Changing a minibinder against homoserine dehydrogenase

The target is homoserine dehydrogenase, an NAD binding domain protein from Betaproteobacteria.

Target sequence: MMKPVNIGILGLGTVGRGTAEVLRANAAEISRRLGRAVNVFMVSTRDEAKARAACPPETLITTDPFEVVRHPEVDIVVEVFGGTEAAKELVLEAIRHGKHVVTANKKLLAEYGSEVFALAEEKT

Starting binder: ESYRERAERNRARFREILERLQAGEEVPEEGVLIAAGIFYATVADDVDDLSEEEIDERLIELLEEGIELAVEGILAAEAQ

Here is the predicted structure of the unmutated complex.
């Protein structure tokens, strides 16, 4: 059995939950198209009880987003945390740990994108 | 188009968009892939006409597309 690509999601608001749902709903199609399974492995949230109710039992839940970006089993970090300074710290830490980062945080990229991109290029 | 060609084009577009944002210019709203060197550029939509739910749906689409590109990047690196 081929090892899945493990996703860690930072934030489980509407966009974070929706992203997890789409990945799970499309899991078979994604696996067939790409040749590798994708797994929502871990999520960080401020509301652990709500996340437990929304996630299957095998999904790890934490209230510390740094646990996600440092986790040895996480391959891709999805940043839906928001803001600028805190999100930047998480993104840089993820890159330092060799993670791929996916984000649509326009404000973060406008203010700190050069720094983030330079570190990402260094760690390829 | 191969993964490498898409990744290189997307990095070039990301750098261009970043320079415009830093200069204070208006740019299209786009999904951005950072660590894989993949920038998934989309045509900016006028969000004034979109409901909050429609904006969320657009972000979910961009994130899902970015995740799949990141997976392709991981697979390409494994093949080397």

All structures and binding outcomes here are computational predictions, and none has been measured.

Step 1. With Glu68→Val and Val71→Trp in the binder's second helix, predicted affinity is much lower. Glu68 forms a salt bridge with the target's Arg33, which valine cannot keep. Trp71 extends beyond target Val5 and Leu34 to Ile30, Arg36, Ala37 and Val38, but may be too bulky there. Either change could be responsible, and the starting design remains the baseline.

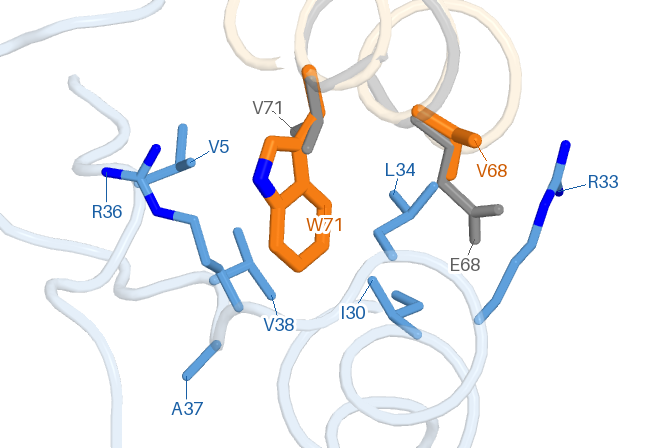
Val71→Trp and Glu68→Val near target Val5, Arg33 and Leu34, with old side chains in gray, new ones in orange and target residues in blue. Only one of the repeated predictions is pictured each time, with dashes for its possible hydrogen bonds; a bond that most other predictions lack is treated as absent in the text.

Step 2. Leu75→Gln, farther along that helix, leaves computed binding about level. Leucine rests against the target's Arg36, whereas glutamine hydrogen-bonds to the backbone of target Leu34. The trade appears roughly even, and the baseline stays.

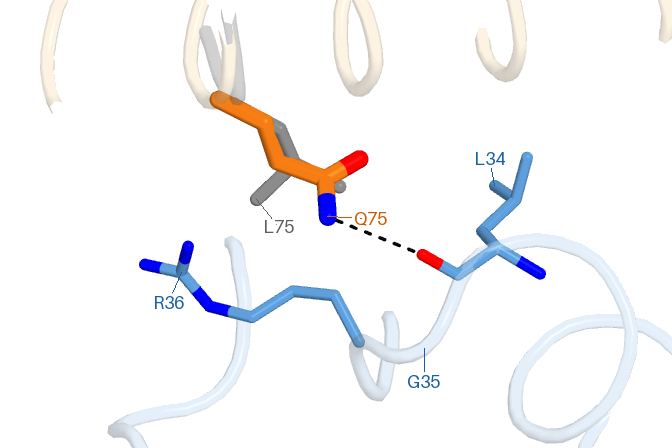
Leu75→Gln beside target Leu34, Gly35 and Arg36.

Step 3. Ala44→Pro with Val47→Thr, both in a binder loop, is computed to be favorable. Neither original residue has a stable contact with the target, and afterward Pro44 only grazes target Lys106. The contacts do not explain the gain, though proline might stiffen the loop. Both changes enter the baseline.

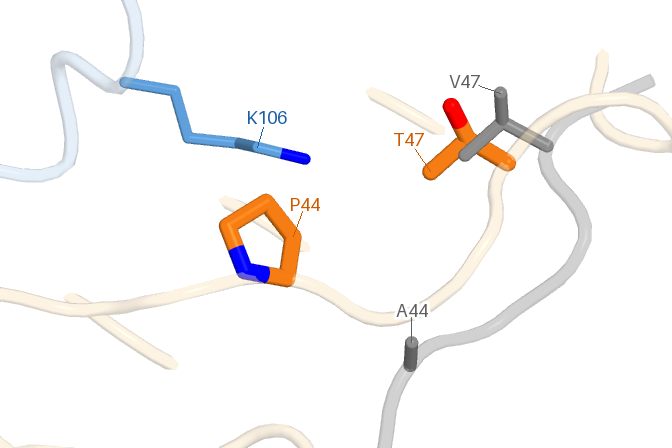
Ala44→Pro and Val47→Thr with target Lys106, the old binder overlaid on the new pose.

Step 4. Computed binding goes up with Tyr40→Phe and Leu75→Gln. On the binder's second strand, Tyr40 only brushes the target's Thr103, while Phe40 settles against target Ala104, Lys106 and Leu109. Shedding the hydroxyl plausibly lets the ring sit among these nonpolar groups, including lysine's carbon chain. Gln75 repeats its bond to Leu34 and was neutral alone on the earlier baseline, so Phe40 is the likelier contributor. Both are carried forward.

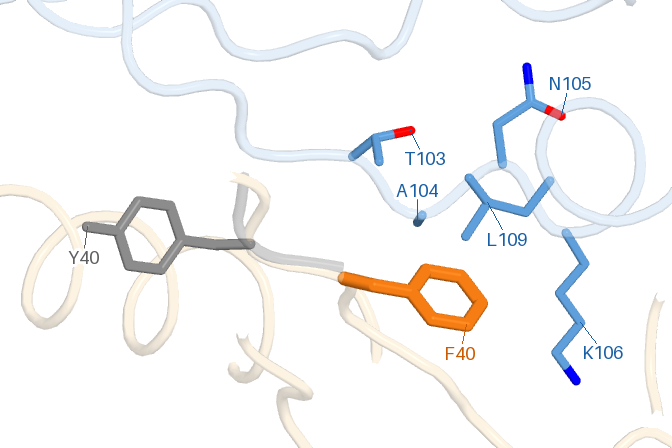
Tyr40→Phe near target Thr103, Ala104, Lys106 and Leu109, the old binder overlaid on the new pose.

Step 5. Predicted affinity is essentially unchanged by Asp56→Glu in the second helix. Aspartate contacts the target's Val15, and the longer glutamate also reaches target Thr14. That added reach brings no clear benefit, so Asp56 stays.

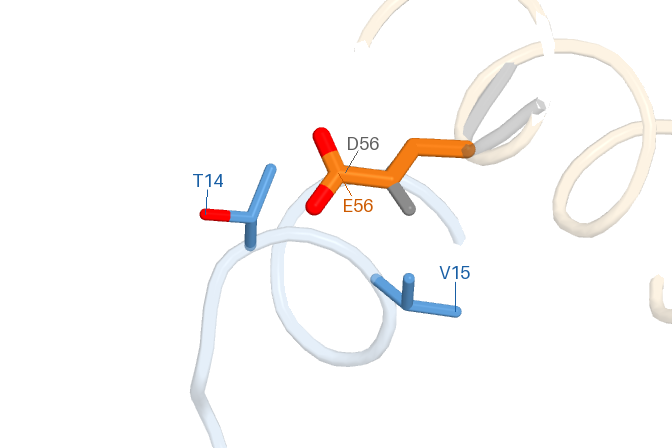
Asp56→Glu next to target Thr14 and Val15.

Step 6. Gln22→Leu and Phe40→Ser together are computed to be strongly unfavorable. In the first helix, Gln22 touches the target's Ala110 and hydrogen-bonds to its Ser114, and leucine keeps neither contact. Serine is too small to replace the Phe40 ring and only skims target Thr103. The binder also shifts, losing the salt bridge from its Arg15 to target Glu121. Both sites give up contacts, so the blame cannot be divided, and the pair is dropped.

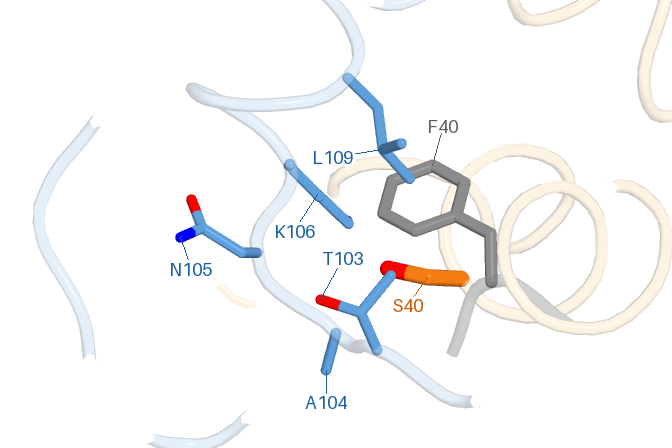
Phe40→Ser beside target Thr103, Ala104, Lys106 and Leu109.

Step 7. With Asn10→Ser in the first helix, predicted affinity is higher. Neither side chain makes a lasting contact with the target. Elsewhere, binder Ile38 moves from target Ile95 and Val101 to Val116, and binder Asp56 regains target Thr14. The effect is presumably indirect, and these shifts do not clearly explain it. Ser10 joins the baseline.

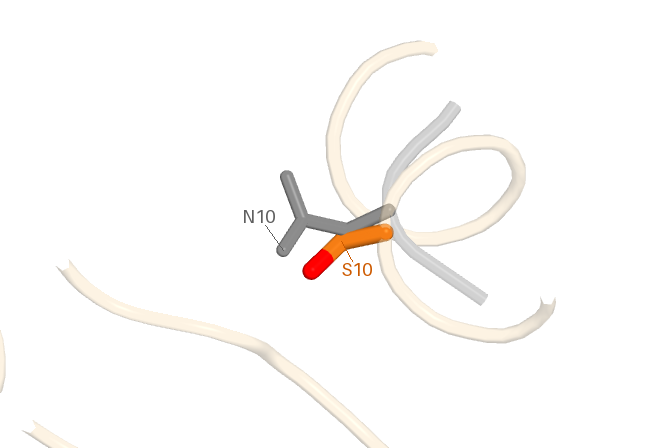
Asn10→Ser, with no target residue close enough to be drawn.

Step 8. Asp45→Gly makes little difference to computed binding. This loop aspartate forms a salt bridge with the target's Lys106, while glycine hardly reaches it. The bridge may be worth little, as is common for charge pairs exposed to water, or new contacts by binder Ile67 and Glu68 may compensate. The baseline keeps Asp45.

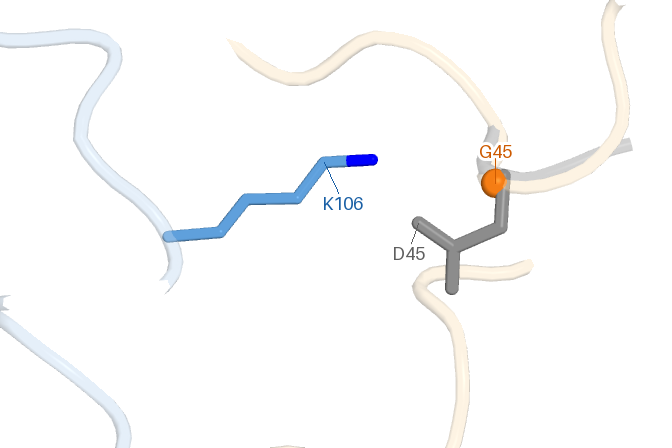
Asp45→Gly near target Lys106.

Step 9. Computed binding goes down sharply with Leu63→Asn and Glu78→Gln, both in the second helix. Leu63 lies against the target's Thr103, whereas Asn63 contacts target Val78 and Thr19, hydrogen-bonding to the latter. Gln78 reduces a salt bridge with target Arg36 to a hydrogen bond. Placing an amide in largely nonpolar surroundings could be costly, as could losing the charge pair. Neither change is kept.

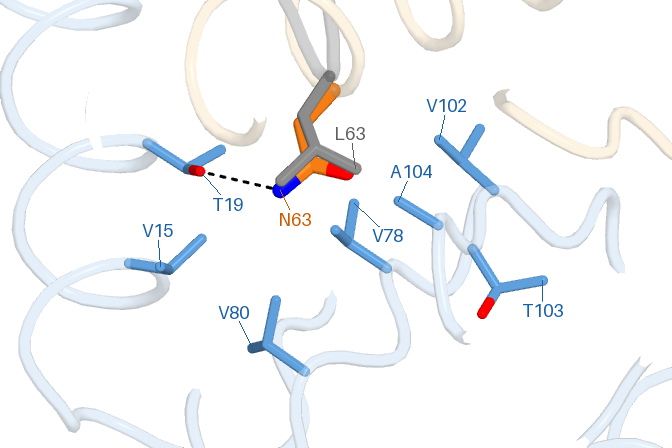
Leu63→Asn among target Val15, Thr19, Val78, Val102 and Thr103.

Step 10. For Leu63→Glu with Val71→Ile, predicted affinity is far lower. No reliable bound structure emerges, so the new contacts are unknown. In the baseline, Leu63 meets target Thr103, and Val71 meets target Val5, Leu34 and Arg36. Burying a charge at 63 seems the harsher change, but crowding at 71 cannot be excluded. The baseline stands.

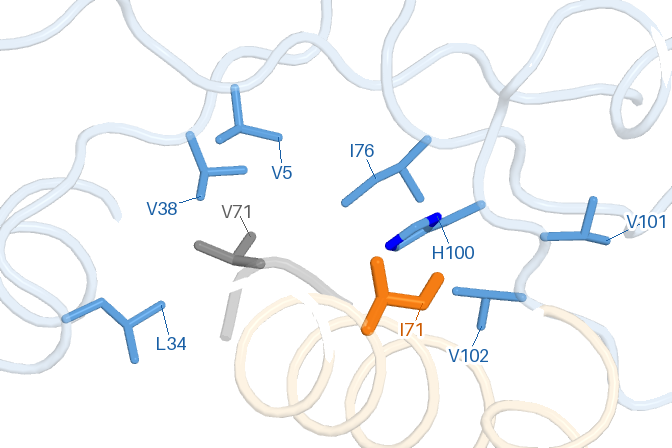
Val71→Ile near target Val5, Leu34, Val38 and Ile76, the variant overlaid on the earlier design's pose.

Step 11. Ala41→Gln in the second strand is computed to be unfavorable. Glutamine keeps alanine's backbone hydrogen bond with the target's Thr103, adds a bond to that residue's backbone and touches target Ala104. The contacts alone would not suggest a loss. Perhaps confining a long polar side chain here costs more than it returns. Ala41 is retained.

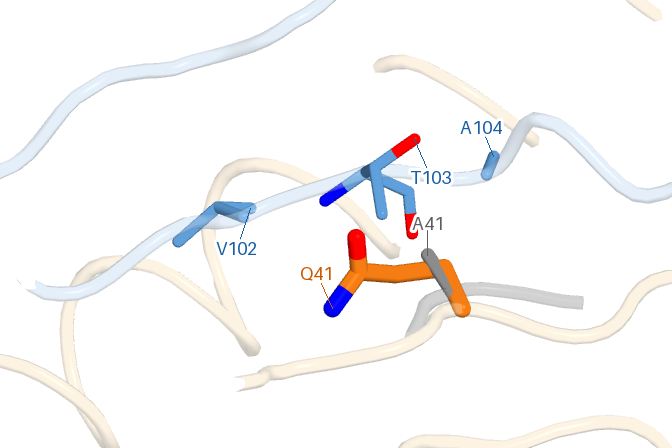
Ala41→Gln alongside target Val102, Thr103 and Ala104.

Step 12. Phe39→Tyr and Pro44→Val bring a large fall in predicted affinity. Phe39 anchors the second strand, lying against the target's His100 and Val102 and pairing backbone to backbone with its Val101 and Thr103. Tyr39 holds none of these steadily, and Val44 loses proline's light touch on target Lys106. A poorly accommodated hydroxyl could disrupt the strand pairing, although the loop change may matter too. Both are discarded.

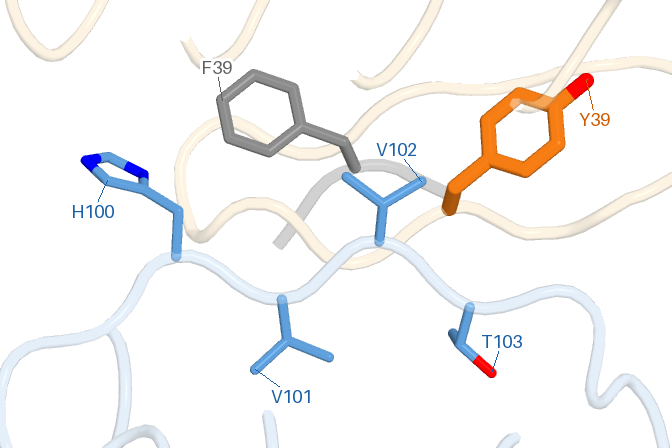
Phe39→Tyr by target His100, Val101, Val102 and Thr103.

Step 13. Computed binding goes down with Ala36→Pro, in the loop between the binder's strands. Alanine nestles against the target's Ala120, Glu121 and Thr124, and proline keeps only Thr124. Binder Leu18 also loses target Leu109 and Gly113, and binder Gln22 loses its bond to target Ser114. Proline's restricted backbone may reshape the turn and displace the first helix. Ala36 stays.

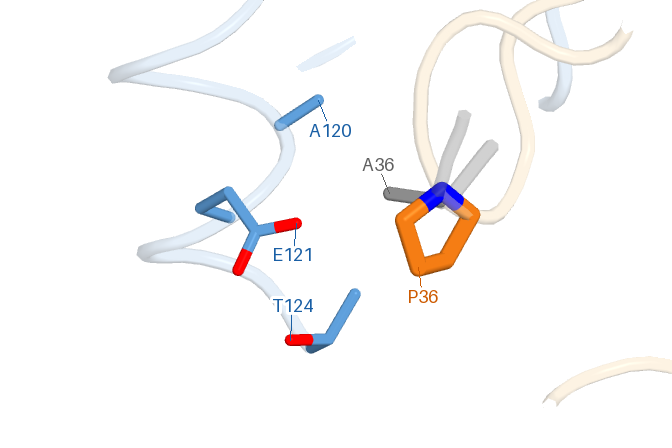
Ala36→Pro facing target Ala120, Glu121 and Thr124.

Step 14. Predicted affinity is lower for Phe14→Ile in the first helix. The phenylalanine ring contacts the target's Leu109, while isoleucine meets target Phe117 instead, and binder Arg15 loses its own contact with Phe117. Being hydrophobic is apparently not enough here, and the ring's size and shape probably matter. The baseline keeps Phe14.

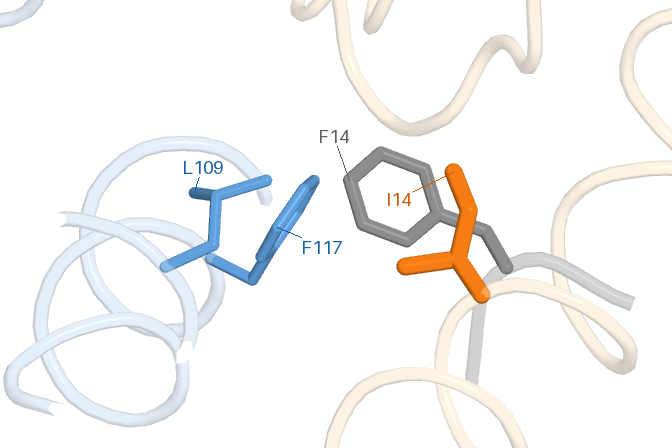
Phe14→Ile with target Leu109 and Phe117.

Step 15. Gly37→Val combined with Asp56→Gly is computed to be highly unfavorable. Val37 preserves glycine's backbone hydrogen bond to the target's Val101 and adds contact with target Ala120, but Gly56 gives up target Thr14 and Val15. The salt bridge from binder Arg11 to target Glu121 also disappears. Valine may strain the turn, and glycine may loosen the second helix. Their effects cannot be separated, and neither is adopted.

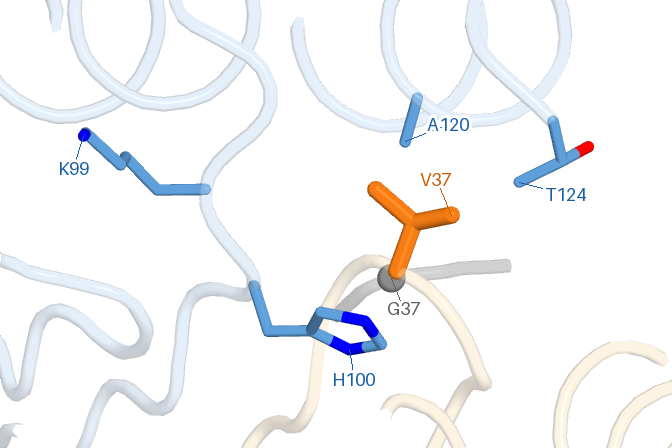
Gly37→Val near target Lys99, His100, Ala120 and Thr124.

Step 16. After Gln22→Glu, computed binding is about the same. Glutamine touches the target's Ala110 and hydrogen-bonds to its Ser114, while glutamate loses the Ala110 contact but bonds to both the side chain and backbone of Ser114. Either polar group seems adequate here, and Gln22 remains.

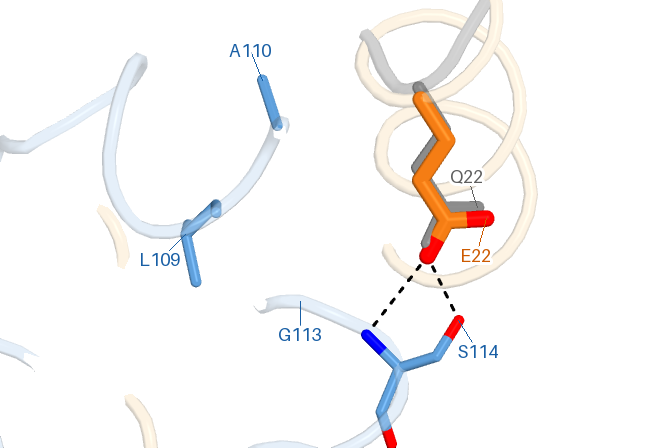
Gln22→Glu beside target Leu109, Ala110, Gly113 and Ser114.

The best design overall is the baseline from step 7, carrying Asn10→Ser, Tyr40→Phe, Ala44→Pro, Val47→Thr and Leu75→Gln. Its predicted affinity is much higher than the starting binder's, and its interface is modelled with confidence.

Final binder: ESYRERAERSRARFREILERLQAGEEVPEEGVLIAAGIFFATVPDDTDDLSEEEIDERLIELLEEGIELAVEGIQAAEAQ

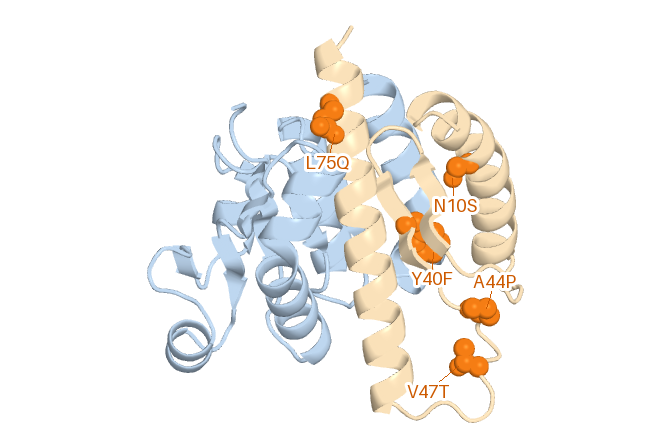
The final complex, with the target in pale blue, the binder in pale orange and side chains that differ from the start as orange spheres.

For this target, the predictions favor a binder strand paired with target Val101 and Thr103, flanked by helices with nonpolar faces. Along that strand and the turn before it, they favor small residues at binder positions 36, 37 and 41, with Phe39 against target His100 and Val102 and Phe40 against target Ala104, Lys106 and Leu109.

In the first helix, the favored arrangement puts Phe14 and Leu18 on target Leu109, arginines at 11 and 15 by target Glu121, and glutamine or glutamate at 22 by target Ser114. The second helix presents aliphatic Ile60, Leu63, Ile67, Val71 and Ile74, with Glu68 and Glu78 meeting target Arg33 and Arg36. Ser10 and the Pro44 and Thr47 pair are also favored, despite little or no direct contact, while positions 45, 56 and 75 each tolerate an alternative.

The predictions argue against proline at 36, glutamine at 41 and isoleucine at 14. With less certainty, since these come from paired changes, they also discourage hydroxyl-bearing residues at 39 and 40, polar residues at 63 and extra bulk at 37 or 71.